Interviewer: The target is a nucleotidyltransferase domain-containing protein from Bacillota: MDRTALLETVRRIALEHVRGTDVRVYLFGSWARGEERRSSDIDIGLWSSRPLSREWIASLRERFEESTVPRRVDVVDLTRVDPAFVQRVLKEGIQWSDSEIASKPPSGR

The starting binder is a nanobody, numbered sequentially along its chain: QLQLVESGGGLVQAGGSMRLSCAASRNPETLITGWHRQAPGKQRELVAKILGKWTFLADSVKGRFTISRDNTKNTVYLQMNSLKVEDTAVYYCAAFESRTEDEYWGQGTQVTVSS

In silico complex, binder last:
């Protein structure tokens, strides 16, 4: 599975899981920077205005484990981590959004 | 607030089938909703869960049980086929919000599988 197909599979799973909620999904870490190694975990951050349910987060991790994605997907609850880390993810990460946004690239950082 | 009411339990012979229903007081499509069971003297264990179109089944019931949801009735179903005596337990419907630690549990329904 190449990089594009891998990330699209991860993106689709994450967006389906958060559908109907206000939860935002960010790709961050080495995969967002294009610095990943072959064994690198894929880092996903979830952000909401309110703390996220542990069971709901655990279910997303299970969903990735059942998938065809051949990498560990590390799901981070951004509502429960240090604010400086959140700001770094929001600044340096790639926010994923629903299907029809591919027509325009991000204009900034 | 969410209310969950189970129905459909009872006595069934091994190899038989049974369907459990969990009626929710509002649309559960965006909730992790599912079934847990507790046999006498054992810990409560996950059986199945559903979110949107995604379903999960415990290894012990894969191939025998199916979980589904009817959004027009706000109801989640557990279809149990090829029942074994080991499936005897109280089955609980549970639901979990995405944005809080709120957990909602039904009262439980007894399933007894006789040999």
């Amino acid at each position: 599975m190449d990089r594009t197909a891998l990330l699209e599979t991860v993106r689709r799973i994450a967006l389906e899981h958060v559908r109907g909620t206000d939860v935002r999904v960010y790709l961050f870490g080495s995969w967002a920077r294009g610095e990943e190694r072959r064994s690198s975990d894929i880092d996903i951050g979830l952000w909401s205005s309110r703390p996220l349910s542990r069971e709901w987060i655990a279910s997303l991790r299970e969903r990735f484990e059942e998938s065809t994605v051949p990498r560990r997907v590390d799901v981070v609850d951004l509502t429960r981590v240090d604010p400086a880390f959140v700001q770094r993810v929001l600044k340096e990460g790639i926010q994923w959004s629903d299907s029809e946004i591919a027509s325009k690239p991000p204009s900034g950082r | 607030q969410l209310q969950l009411v189970e129905s459909g339990g009872g006595l069934v012979q091994a190899g038989g089938s049974m369907r459990l229903s969990c009626a929710a007081s509002r649309n559960p499509e965006t909730l992790i909703t599912g079934w847990h069971r507790q046999a006498p003297g054992k810990q409560r264990e996950l059986v199945a869960k559903i979110l949107g179109k995604w379903t999960f089944l415990a290894d012990s019931v894969k191939g025998r049980f199916t979980i589904s949801r009817d959004n027009t009735k706000n109801t989640v179903y557990l279809q149990m086929n090829s029942l074994k005596v080991e499936d005897t337990a109280v089955y609980y419907c549970a639901a979990f919000e995405s944005r809080t630690e709120d957990e909602y549990w039904g009262q439980g329904t007894q399933v007894t599988v006789s040999s």

Designer: All structures and outcomes here are computed, not measured, with binding changes reflecting how a prediction model rates each interface.

Interviewer: The first candidate combines W54R and F96K. Binder W54, in CDR2, rests against target S59 and R63 and hydrogen-bonds to E66, while F96, in CDR3, touches target E55. Would it outperform the start?

Designer: No, it is predicted to do far worse. No reliable pose emerges, and either charged replacement could be responsible.

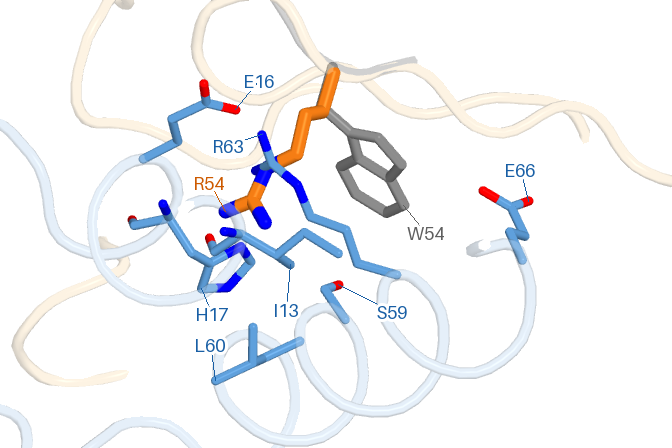
W54R overlaid on the starting pose near target S59, R63 and E66, with the old side chain gray, the new one orange and target residues blue. Here and below, any dashes link polar atoms that lie close in one sampled model; the description keeps to bonds found in a majority of the models.

Interviewer: Does W54E alone, replacing that same tryptophan, weaken or strengthen the association?

Designer: It greatly weakens the predicted association. Glutamate probably sacrifices packing while bringing negative charge near target E66.

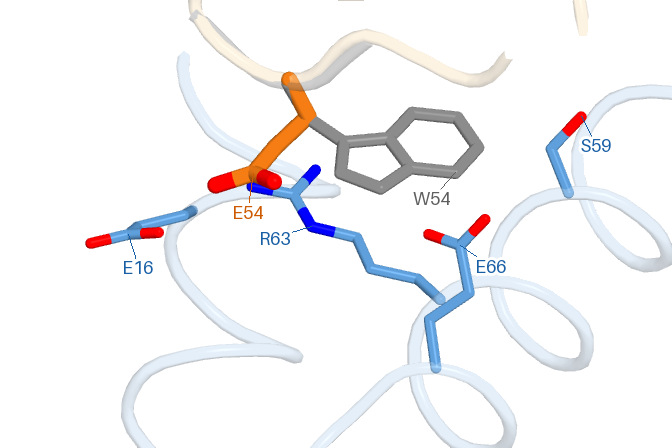
W54E overlaid on the starting pose near target S59, R63 and E66.

Interviewer: Binder E101, in CDR3, forms salt bridges with target R54 and R80. Tell me if E101F compromises binding.

Designer: No, predicted binding is about the same, so the start remains the current lead. Phenylalanine finds no steady partner, and binder E97 loses its hydrogen bond to target S53. The bridges appear dispensable here.

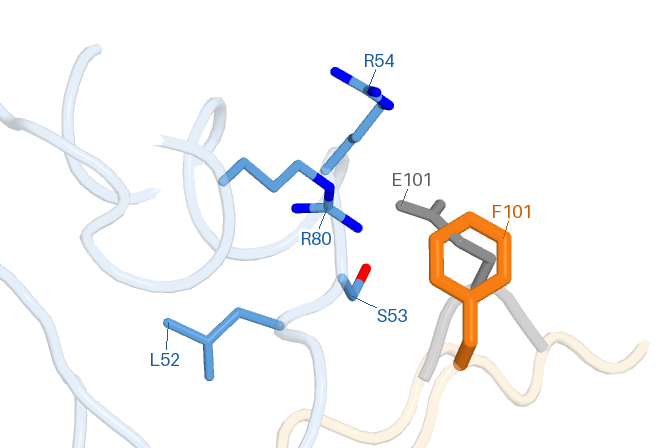
E101F with target S53, R54 and R80.

Interviewer: How does W54N, at the tryptophan lying against the target's helix, affect the bound state?

Designer: The modelled complex is severely destabilised. Asparagine can donate hydrogen bonds, but is probably too small to replace the ring.

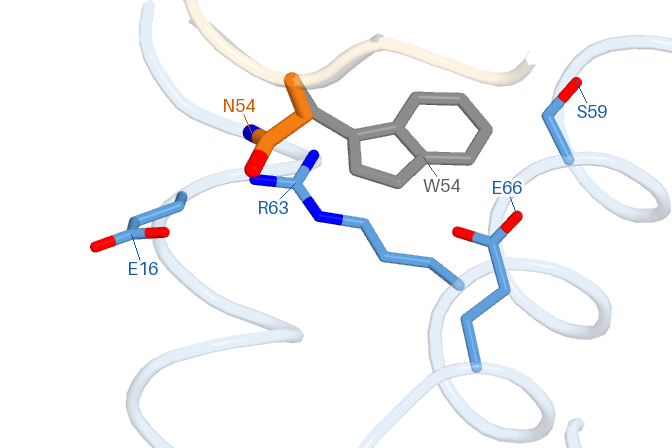
W54N overlaid on the starting pose near target S59, R63 and E66.

Interviewer: True or false: W54H, putting a different ring there, would outperform the current lead.

Designer: False, it is predicted to fall far behind. A small ring with a hydrogen-bond donor apparently isn't enough.

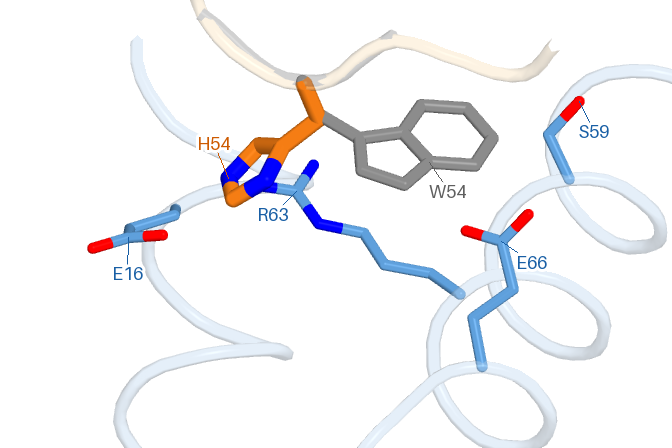
W54H overlaid on the starting pose near target S59, R63 and E66.

Interviewer: Does W54F, at the same contact, weaken or strengthen the association?

Designer: It sharply weakens it in the prediction. Phenylalanine is aromatic but lacks the indole NH, so the site may need tryptophan's breadth and donor together.

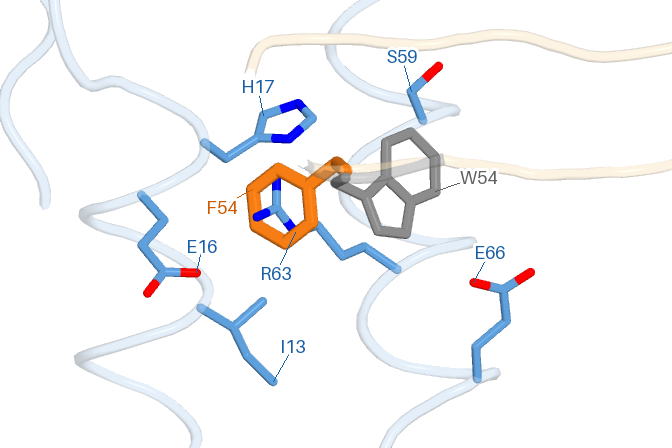
W54F overlaid on the starting pose near target H17, R63 and E66.

Interviewer: Binder I32, in CDR1, touches target W56 and S59. Does I32Y, with W54L replacing the tryptophan, compromise binding?

Designer: Yes, predicted binding suffers badly. Tyrosine may crowd the interface, and leucine's side chain cannot hydrogen-bond, but their effects can't be separated.

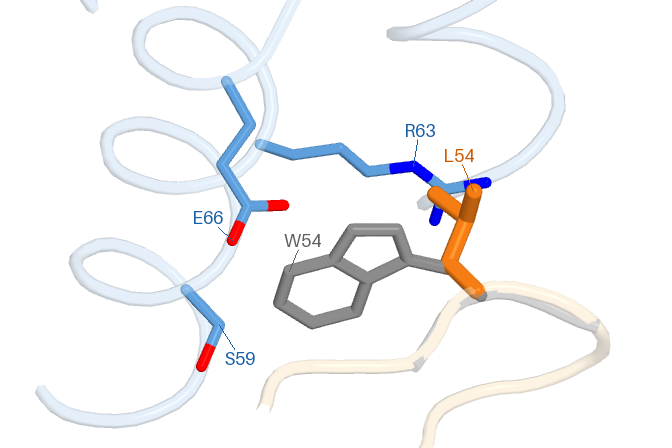
W54L overlaid on the starting pose near target S59, R63 and E66.

Interviewer: How does F96I, replacing the ring against target E55, affect the bound state?

Designer: It is predicted to stabilise it, and this becomes the current lead. Isoleucine touches both target E55 and W56, although binder E97 loses its backbone hydrogen bond to target S53. The branched side chain probably fits this helical surface better.

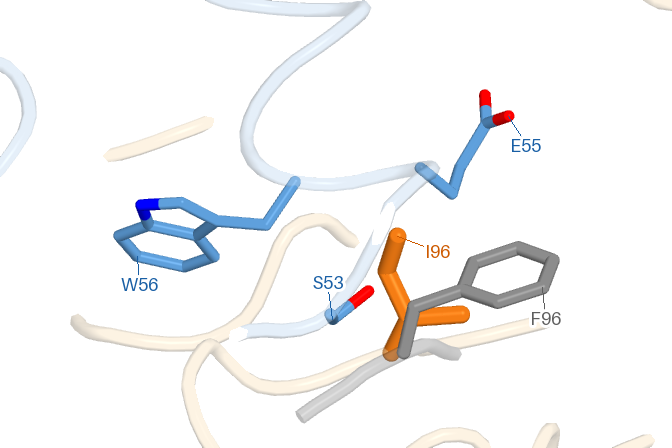
F96I with target S53, E55 and W56.

Interviewer: Binder I32 now leans on target W56, while E97 grazes target S53 and W56. Would I32T with E97W outperform the current lead?

Designer: No, it is expected to do far worse, with no dependable pose. Threonine may weaken hydrophobic packing, or tryptophan may be too bulky.

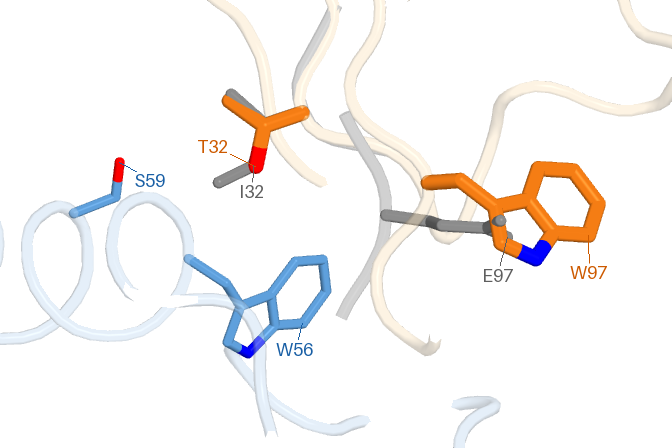
I32T and E97W overlaid on the lead's pose near target W56 and S59.

Interviewer: W54D and I96N change the residues contacting target R63 and W56, respectively. Is the association weaker or stronger?

Designer: Much weaker, as modelled. Both trade hydrophobic surface for small polar groups, plausibly undoing packing along the helix.

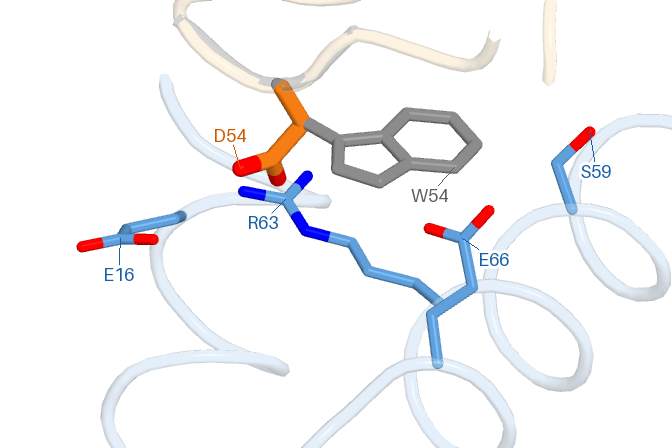
W54D overlaid on the lead's pose near target S59, R63 and E66.

Interviewer: Binder T100, in CDR3, only brushes target S53. Tell me if T100V compromises binding.

Designer: No, predicted binding is essentially unchanged, and the substitution isn't kept. Valine contacts target P51, with a hydrogen bond between their backbones. Binder E101 trades its bridge to target R54 for one to R50, and binder T30 leaves target G20, so gains and losses may cancel.

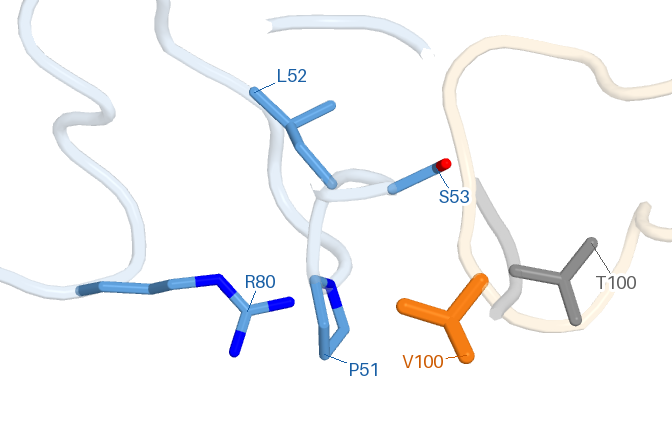
T100V with target P51, L52 and S53.

Interviewer: In CDR3, R99 forms a salt bridge with target D22 but lies against positively charged target R50, while E103 has no steady partner. How do R99G and E103Q affect the bound state?

Designer: They stabilise the modelled complex, and both carry forward. G99 hardly contacts the target, Q103 hydrogen-bonds to target E55, and binder E101 gains contact with target S53. Either substitution could be relieving repulsion between like charges.

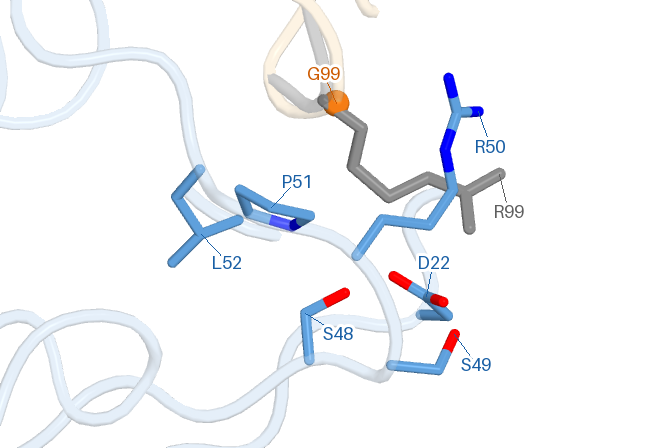
R99G with target D22, R50 and P51.

Interviewer: Binder L51, in CDR2, touches target H17. Binder S98 touches target W56 and shares a backbone hydrogen bond with target S53. True or false: L51V with S98N would outperform the current lead.

Designer: False, it is predicted to do far worse. Valine may fall short of the histidine, or asparagine may disturb the backbone pairing, but the pose is too uncertain to tell.

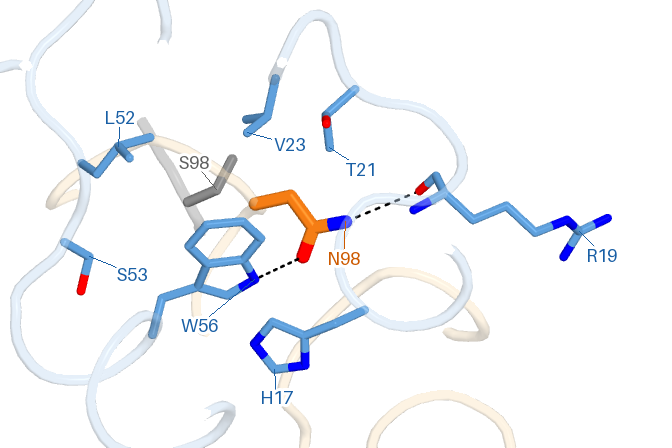
S98N with target T21, S53 and W56.

Interviewer: L51F changes that histidine contact, and G99D replaces the glycine skimming target R50 and P51. Do they weaken or strengthen the association?

Designer: They greatly weaken the computed association. An oversized ring or lost loop flexibility could explain it, though neither is isolated.

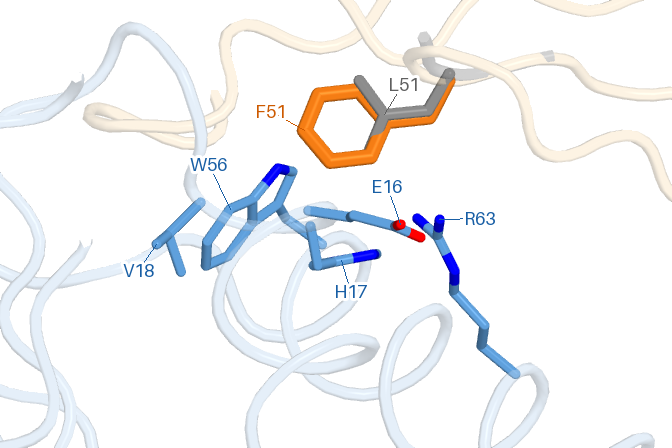
L51F overlaid on the lead's pose near target H17 and W56.

Interviewer: Binder W54 still contacts target S59, R63 and E66. Does W54N compromise binding in this background?

Designer: Yes, predicted binding again drops steeply. The CDR3 changes apparently cannot compensate for losing the tryptophan.

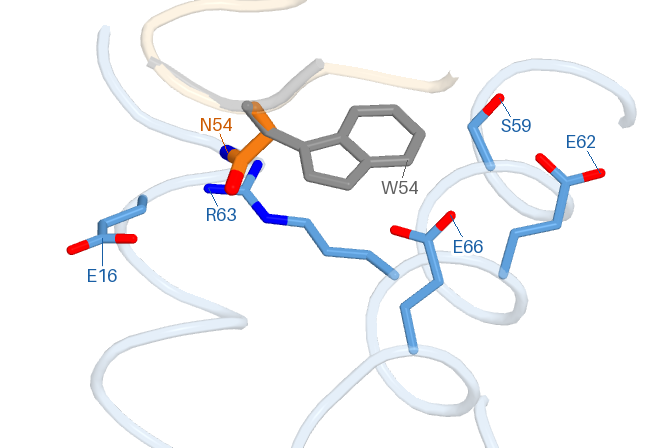
W54N overlaid on the lead's pose near target E62, R63 and E66.

Interviewer: How does the bound state respond to W54V at that site, with G99R restoring arginine beside target R50?

Designer: It is heavily destabilised in the prediction. Earlier candidates make tryptophan's loss the likelier cause, though arginine may contribute.

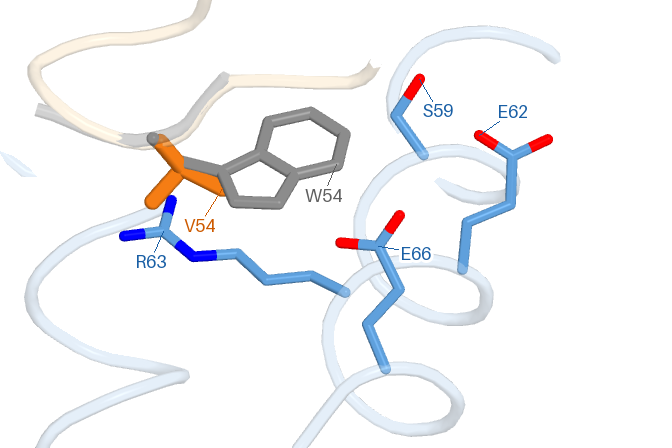
W54V overlaid on the lead's pose near target S59, R63 and E66.

Interviewer: Binder T55, in CDR2, lightly touches target E66, and Q103 hydrogen-bonds to target E55. Would T55P with Q103E outperform the current lead?

Designer: No, it is predicted to trail far behind. Proline could distort the backbone beside binder W54, and glutamate could repel target E55.

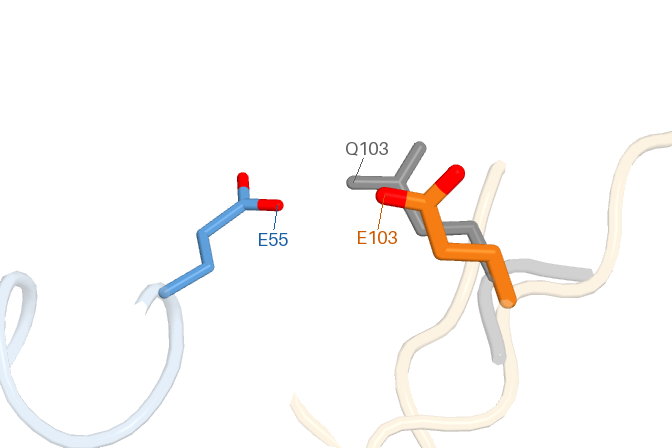
Q103E overlaid on the lead's pose near target E55.

Interviewer: Binder T100 now grazes target P51 and S53. Does T100V weaken or strengthen the association here?

Designer: It strengthens the predicted association and is kept. Valine only brushes target S53, and binder E101 loses its contact there, so the contacts don't explain the gain. The earlier tie suggests that the effect depends on the surrounding loop.

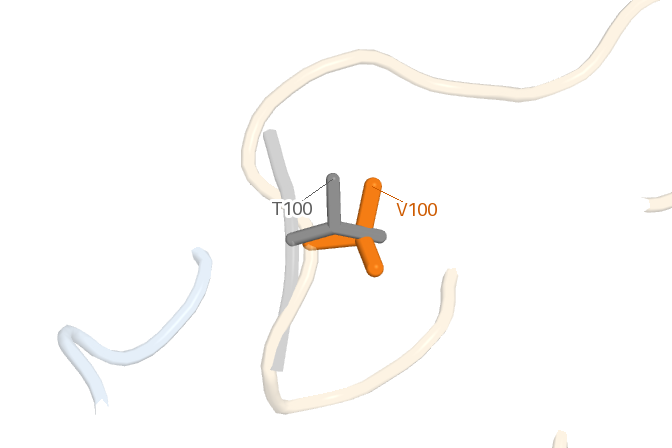
T100V, with no target residue close enough to be drawn.

Interviewer: Which candidate is best overall?

Designer: The one carrying F96I, R99G, T100V and E103Q, predicted to bind far better than the start: QLQLVESGGGLVQAGGSMRLSCAASRNPETLITGWHRQAPGKQRELVAKILGKWTFLADSVKGRFTISRDNTKNTVYLQMNSLKVEDTAVYYCAAIESGVEDQYWGQGTQVTVSS

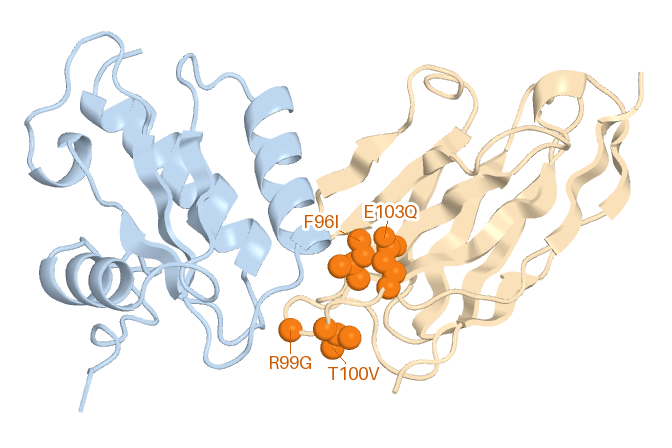
The whole final complex, target pale blue and binder pale orange, with side chains that differ from the start as orange spheres.

Interviewer: What does this target want from a binder?

Designer: Above all, the predictions favor tryptophan at binder position 54, lying against target R63 and hydrogen-bonding to E66. Every replacement tried fares far worse, even aromatic ones. They also prefer isoleucine to phenylalanine at 96, against target E55 and W56.

The modelled interface further uses hydrophobic binder I32 and L51 against target W56 and H17, and small S98 pairing backbones with target S53, though these are only changed alongside other positions. Binder K49 forms a salt bridge with target E62, and binder F56 covers target E62 and E66, but neither is varied. Binder E101's salt bridges seem optional.

In CDR3, the predictions favor G99 and Q103 together, with V100 in that setting. They suggest avoiding polar replacements at the packing positions, and like charges beside target R50 or E55.